Researcher: The target is an ERAP1-like C-terminal domain-containing protein from Halocaridina rubra: MNVYTSQRYMLDLIIPLYESTASQESYDNVQQQQLNTLATAWACGLGYDDCIEMAVNLYAKWMKDPDDISIINPNIKKTVYCTAIAEGGGKDWEFAWSKYLEAESSFERGKLLEAMGCTRNTEILHRYLEKAFTKGSRIKQMDALVVFYSVAKNVVGRDVAWNFLRQNGRSIYEQ

The starting binder is a nanobody, numbered sequentially along its chain: QVQLVESGGGLVQPGRSLRLSCAASGYSITGFRTAWYRQAPGKQRELVASITKNSIINYADSVKGRFTISRDNGKNTVYLQMNSLKPEDTAVYYCNVGAYLYWGQGTQVTVSS

The predicted pose of the binder on its target:
Amino acid sequence: MNVYTSQRYMLDLIIPLYESTASQESYDNVQQQQLNTLATAWACGLGYDDCIEMAVNLYAKWMKDPDDISIINPNIKKTVYCTAIAEGGGKDWEFAWSKYLEAESSFERGKLLEAMGCTRNTEILHRYLEKAFTKGSRIKQMDALVVFYSVAKNVVGRDVAWNFLRQNGRSIYEQ
Amino acid sequence: QVQLVESGGGLVQPGRSLRLSCAASGYSITGFRTAWYRQAPGKQRELVASITKNSIINYADSVKGRFTISRDNGKNTVYLQMNSLKPEDTAVYYCNVGAYLYWGQGTQVTVSS
Repeated sequence: MNVYTSQRYMLDLIIPLYESTASQESYDNVQQQQLNTLATAWACGLGYDDCIEMAVNLYAKWMKDPDDISIINPNIKKTVYCTAIAEGGGKDWEFAWSKYLEAESSFERGKLLEAMGCTRNTEILHRYLEKAFTKGSRIKQMDALVVFYSVAKNVVGRDVAWNFLRQNGRSIYEQ
Repeated sequence: QVQLVESGGGLVQPGRSLRLSCAASGYSITGFRTAWYRQAPGKQRELVASITKNSIINYADSVKGRFTISRDNGKNTVYLQMNSLKPEDTAVYYCNVGAYLYWGQGTQVTVSS
């Protein structure tokens, strides 16, 4: 089975699952909540329009009301952040950066750190890697590798990460 | 079997226009994000434009105001209208459907005097 056949099969499974779980106002148990988390991550990651538009709209609403922590359900925050940043531009990235600097929870910082690697703008990805590996950075030394892997797994980020590694290998090795 | 076939590339002078088309077969683009990417020699592949069914549209900053993405679900085709072409737009342009699901083989655009 080639990669395109496998991805199509996964999409046919995931879309009904996403639709079923996304419409619920609350979940009866942890398994249903975890199912929504999984289905949302795969549906958005595979380009299902309804998922992408949900994520972009929630993130835009949050940008307009930054102090409202209820806008984005906690179990889909990672997916919403990544998807919205991937579909957005510099303003969407900079909002995530400002929220990263403000975040009080290490879990929230982690989600934002990974999501900032989702941008499709390769210039931003390069600068993000530079931020992560610059001494005195607001990004902790241990978190610099999270930045690197988040960029490397991005469809447009693999070559950016590879070129950064080739140019800065000593610094990355010491981490 | 899903195929994405790009057309409309070529050699043009700076300031001219091209219209790229990407015809999908074996797969409906309805309900899925569609996009154009490009890769210049020695450079990373970059997003040029993307569009969803409710017209959430994203453009790279370098092409805003010059390029327009559109799609015709009835013809199962996505388009890229490229106006005011510059030498830095020279690249292979790839059609994409469903984020990473399906890619075309690409069409060459060369902008040179």

Where does it sit?

Modeller: On a mostly helical surface, with CDR1 and CDR2 around target Asp49 and CDR3 near target Leu46. Structures and binding verdicts here are computed predictions, not measurements. Each mutant is compared with the working design, the best so far.

Researcher: Binder Asn58, in CDR2, hydrogen-bonds to target Glu87's backbone. Would N58P bind more strongly or weakly?

Modeller: Much more strongly, by prediction, so it becomes the working design. Proline only grazes Glu87, but the pose shifts and CDR1 gains contacts with target Gln7. That repositioning may explain the gain.

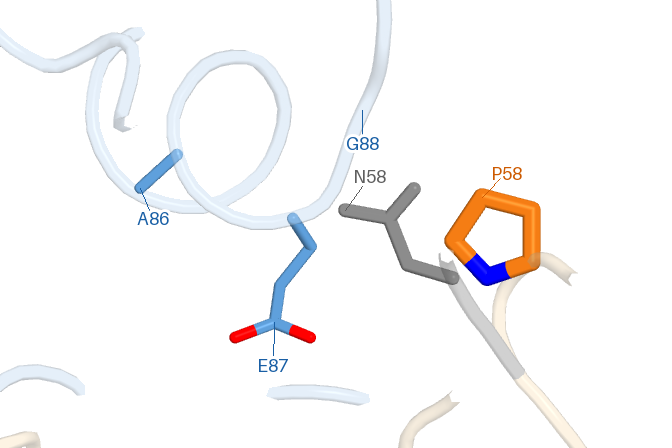
N58P near target Glu87, with the old side chain gray, the new one orange and target residues blue. Throughout, dashed lines are the polar contacts of just the one model drawn; some don't hold up in repeat predictions, and the text doesn't count them.

Researcher: Binder Arg33, in CDR1, forms a salt bridge with target Glu87, and CDR3's Ala99 contacts target Leu46. Is R33Q + A99G worse?

Modeller: No, it is predicted to be better, and both are kept. Gln33 hydrogen-bonds to Glu87 and retains the backbone bonds to target Gly47 and Asp49, while Gly99 skims Leu46. Smaller residues may fit more closely, though neither can be credited alone.

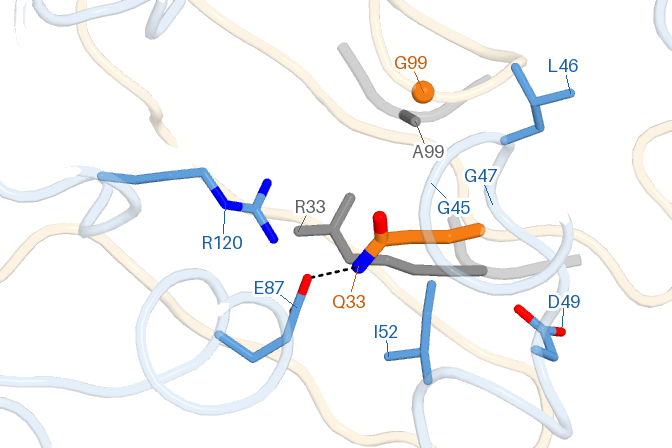
R33Q + A99G with target Leu46, Gly47, Asp49 and Glu87.

Researcher: Binder Gln33 has that Glu87 bond, and CDR3's Leu101 now touches target Leu46. Characterise Q33L + L101H.

Modeller: Predicted binding is severely impaired. Leu33 cannot hydrogen-bond to Glu87, His101 lies against target Gln7, and the shifted pose costs binder Tyr27 and Ser28 their Gln7 contacts. Either substitution could be responsible.

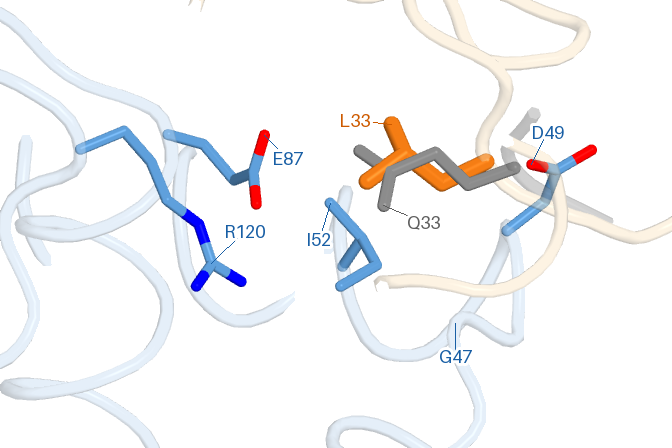
Q33L with target Gly47, Asp49, Ile52 and Glu87.

Researcher: Consider G98D, where the CDR3 glycine brushes target Leu46. Does it raise, lower or preserve binding?

Modeller: It lowers predicted binding sharply, leaving no reliable pose. A carboxylate probably fits poorly beside that hydrophobic side chain.

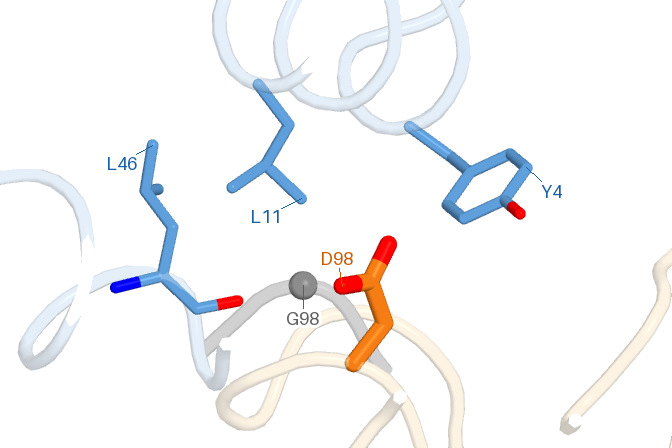
G98D near target Tyr4, Leu11 and Leu46.

Researcher: In CDR2, Ile56 touches target Glu53 and Val56, and Pro58 rests against target Glu87. Does I56L + P58N lose affinity?

Modeller: No, it gains predicted affinity and becomes the working design. Leu56 keeps the Val56 contact, Asn58 regains its backbone bond, and binder Lys53 adds a salt bridge to Glu53. Proline is evidently dispensable here, though the two contributions cannot be separated.

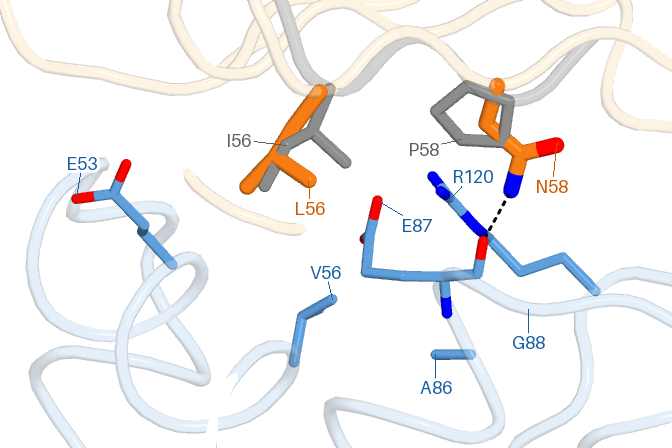
I56L + P58N with target Glu53, Val56 and Glu87.

Researcher: CDR1's Tyr27 leans on target Gln7, and CDR2's Ser50 hydrogen-bonds to target Arg120. Would Y27Q + S50D be stronger or weaker?

Modeller: Far weaker, as modelled. The nanobody docks differently, with Gln27 making no lasting contact and Asp50 pairing with target Arg138. An acid near Arg120 sounds attractive, but this pair does not hold the original pose.

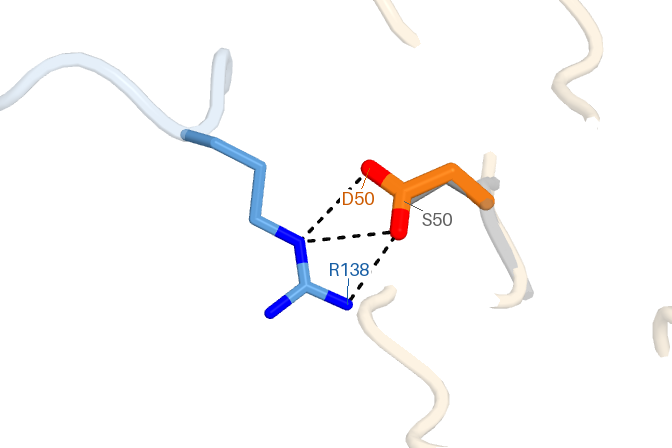
S50D with target Arg138, the old binder overlaid on the new pose.

Researcher: CDR1's Gly31 bonds backbone to backbone with target Asp49, and CDR2's Thr52 touches target Asp49 and Ile52. Is G31D + T52S worse?

Modeller: Yes, much worse in prediction, with no trustworthy pose. Asp31 may repel Asp49, and serine lacks threonine's methyl for packing. Either could matter.

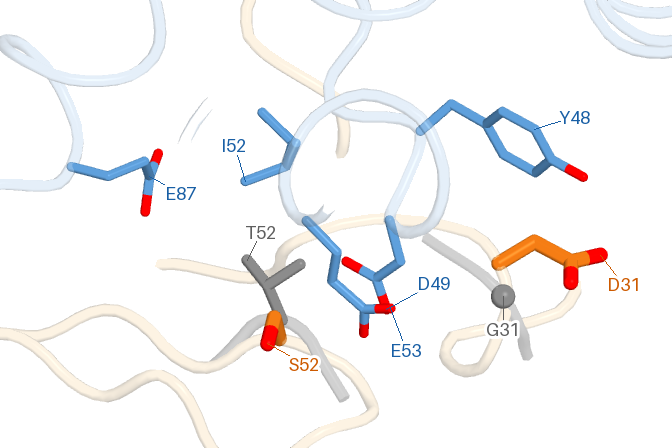
G31D + T52S near target Asp49 and Ile52.

Researcher: Characterise S50L, at the binder serine bonded to target Arg120.

Modeller: Computed binding is heavily impaired, and the placement becomes uncertain. Leucine cannot make that hydrogen bond and may crowd the site.

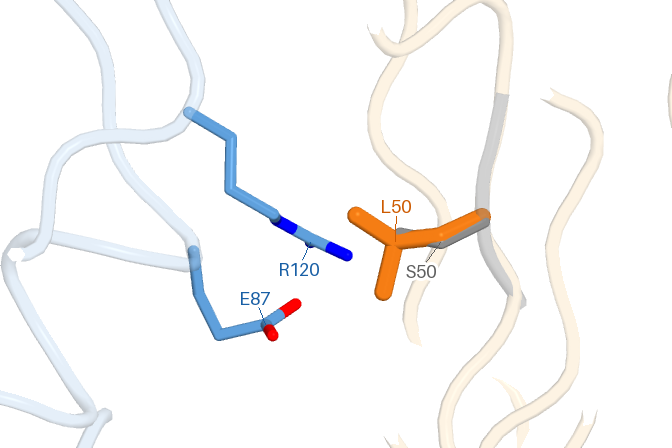
S50L near target Glu87 and Arg120, the mutant overlaid on the earlier pose.

Researcher: Consider S50G at that same serine. Does it raise, lower or preserve binding?

Modeller: It lowers predicted binding greatly, again without a dependable pose. Glycine cannot crowd anything, so the missing hydroxyl is the likelier common cause.

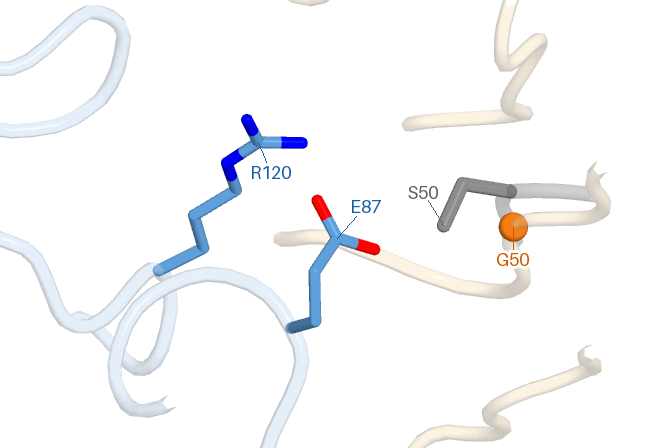
S50G near target Glu87 and Arg120.

Researcher: Binder Gly99 now shares a backbone hydrogen bond with target Leu46. Does G99S lose affinity?

Modeller: Yes, the predicted loss is large. Ser99 makes only glancing contacts around Leu46, the bond disappears, and binder Tyr27 and Ser28 leave target Gln7. Even a small side chain seems to prevent the close backbone approach.

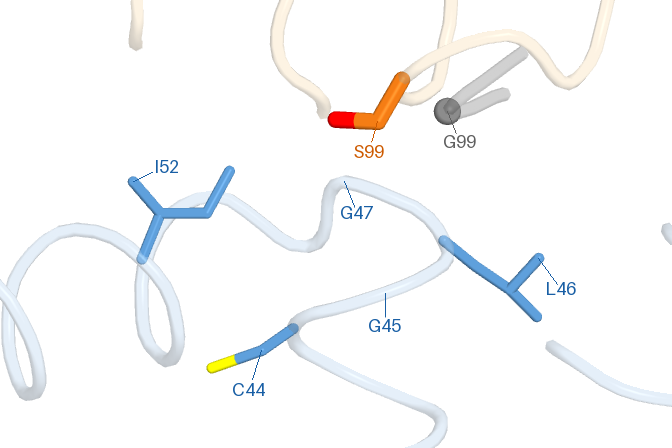
G99S with target Cys44, Gly45, Leu46, Gly47 and Ile52.

Researcher: In CDR1, Ser28 bonds through its backbone to target Gln7, and Gln33 hydrogen-bonds to target Glu87. Would S28T + Q33R be stronger or weaker?

Modeller: Weaker, the prediction says. Thr28 keeps its bond and Arg33 restores the salt bridge, but binder Ser50 and Gly99 lose their bonds to target Arg120 and Leu46. Arginine's bulk or charge may disturb them, although threonine is not ruled out.

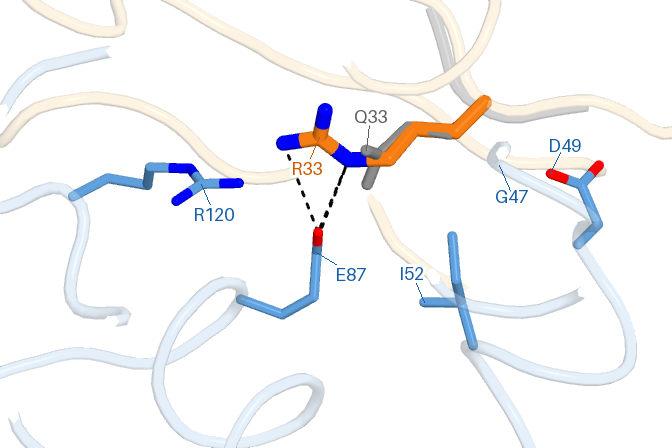
Q33R with target Gly47, Asp49, Glu87 and Arg120.

Researcher: Binder Gly98 lightly contacts target Leu46, and Gly99 bonds to its backbone. Is G98L + G99Y worse?

Modeller: Yes, far worse as computed, and no convincing pose emerges. Hydrophobic side chains might seem to suit Leu46, but this stretch probably lacks room for them.

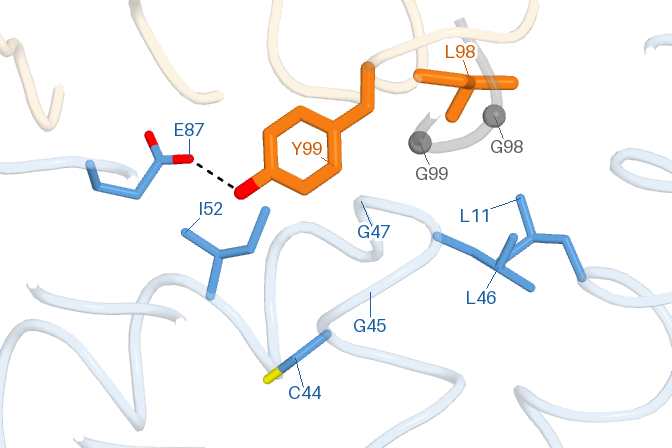
G98L + G99Y near target Leu11, Leu46 and Ile52.

Researcher: In CDR1, Gly26 just reaches target Gln7, while Phe32 nestles among target Gln7, Met10, Leu11, Ile15, Gly47 and Tyr48. Characterise G26D + F32A.

Modeller: Predicted binding is badly impaired, with no settled pose. Removing the ring from that largely hydrophobic pocket is the likely cause, though Asp26 may contribute.

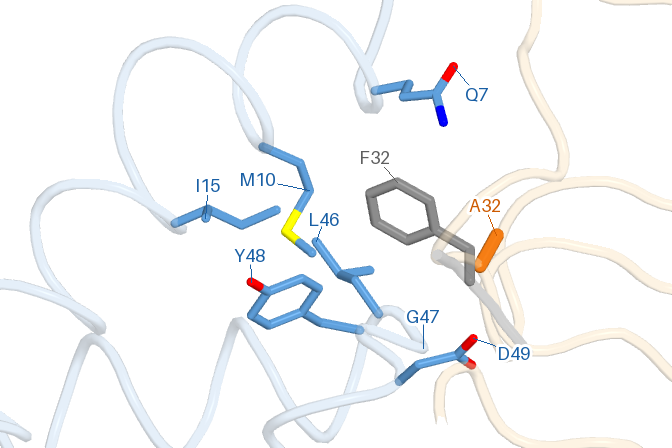
F32A near target Met10, Ile15 and Tyr48, the mutant overlaid on the earlier pose.

Researcher: Consider Y102R, where the CDR3 tyrosine hydrogen-bonds to target Ser6. Does it raise, lower or preserve binding?

Modeller: It lowers modelled binding substantially. Arg102 finds no stable partner, and CDR1 loses contacts with target Gln7 and Met10 while CDR2 gains bonds to target Glu53. Tyrosine may steady this edge of the interface.

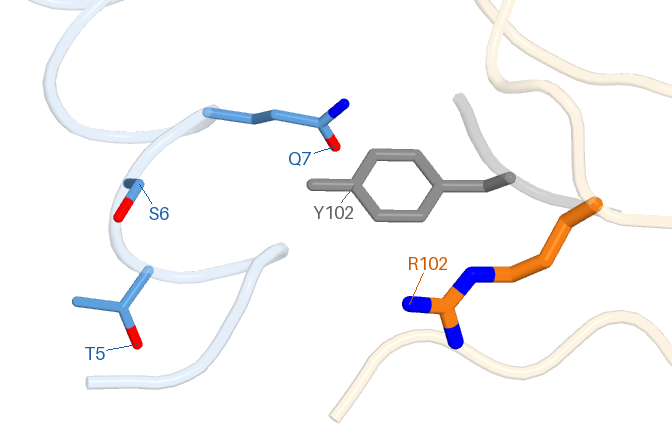
Y102R with target Thr5, Ser6 and Gln7.

Researcher: Binder Gln33 sits against target Gly47 and Ile52 while bonding to target Glu87. Does Q33Y lose affinity?

Modeller: Yes, predicted affinity falls steeply, and no credible pose remains. A rigid ring probably cannot fit and bond as glutamine does.

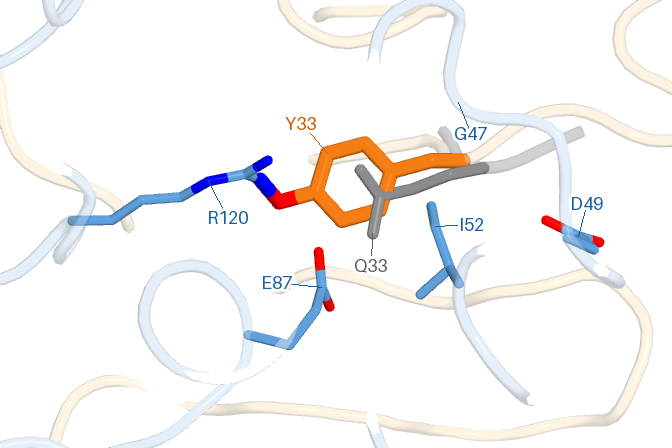
Q33Y near target Gly47, Asp49, Ile52 and Glu87.

Researcher: Which design comes out best?

Modeller: The one carrying R33Q + I56L + A99G, with Asn58 restored. It is predicted to bind far better than the start, with a confidently modelled interface: QVQLVESGGGLVQPGRSLRLSCAASGYSITGFQTAWYRQAPGKQRELVASITKNSLINYADSVKGRFTISRDNGKNTVYLQMNSLKPEDTAVYYCNVGGYLYWGQGTQVTVSS

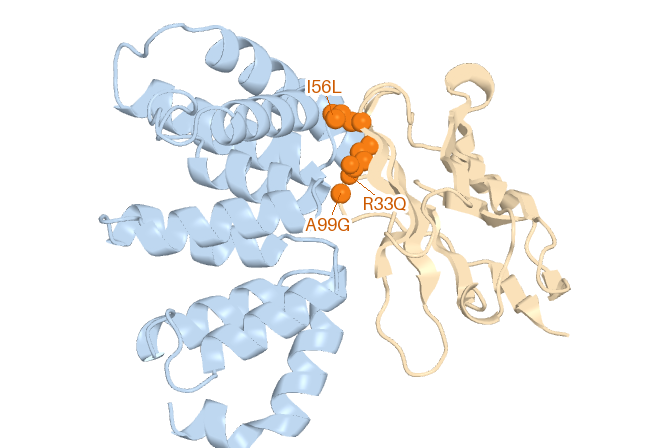
The final complex, target pale blue and binder pale orange, with side chains that differ from the start as orange spheres.

Researcher: What does this target want from a binder?

Modeller: The predictions favor a CDR1 whose backbone bonds to target Gly47 and Asp49, with aromatic Phe32 in the hydrophobic pocket and neutral, polar Gln33 reaching target Glu87. In CDR3, they favor glycines at 98 and 99 beside target Leu46, and Tyr102 bonding to target Ser6.

In CDR2, they favor Ser50's small hydroxyl for target Arg120 and hydrophobic Leu56 against target Val56. Binder Lys53 and Arg71 complement the target's acidic Asp49, Asp50 and Glu53, though neither is varied here.

They disfavor side chains at binder 98 and 99, a ring at 33, replacing Ser50 or Tyr102, and probably acids near target Asp49. The preferences at binder 31, 32 and 56 rest on paired substitutions and are less certain.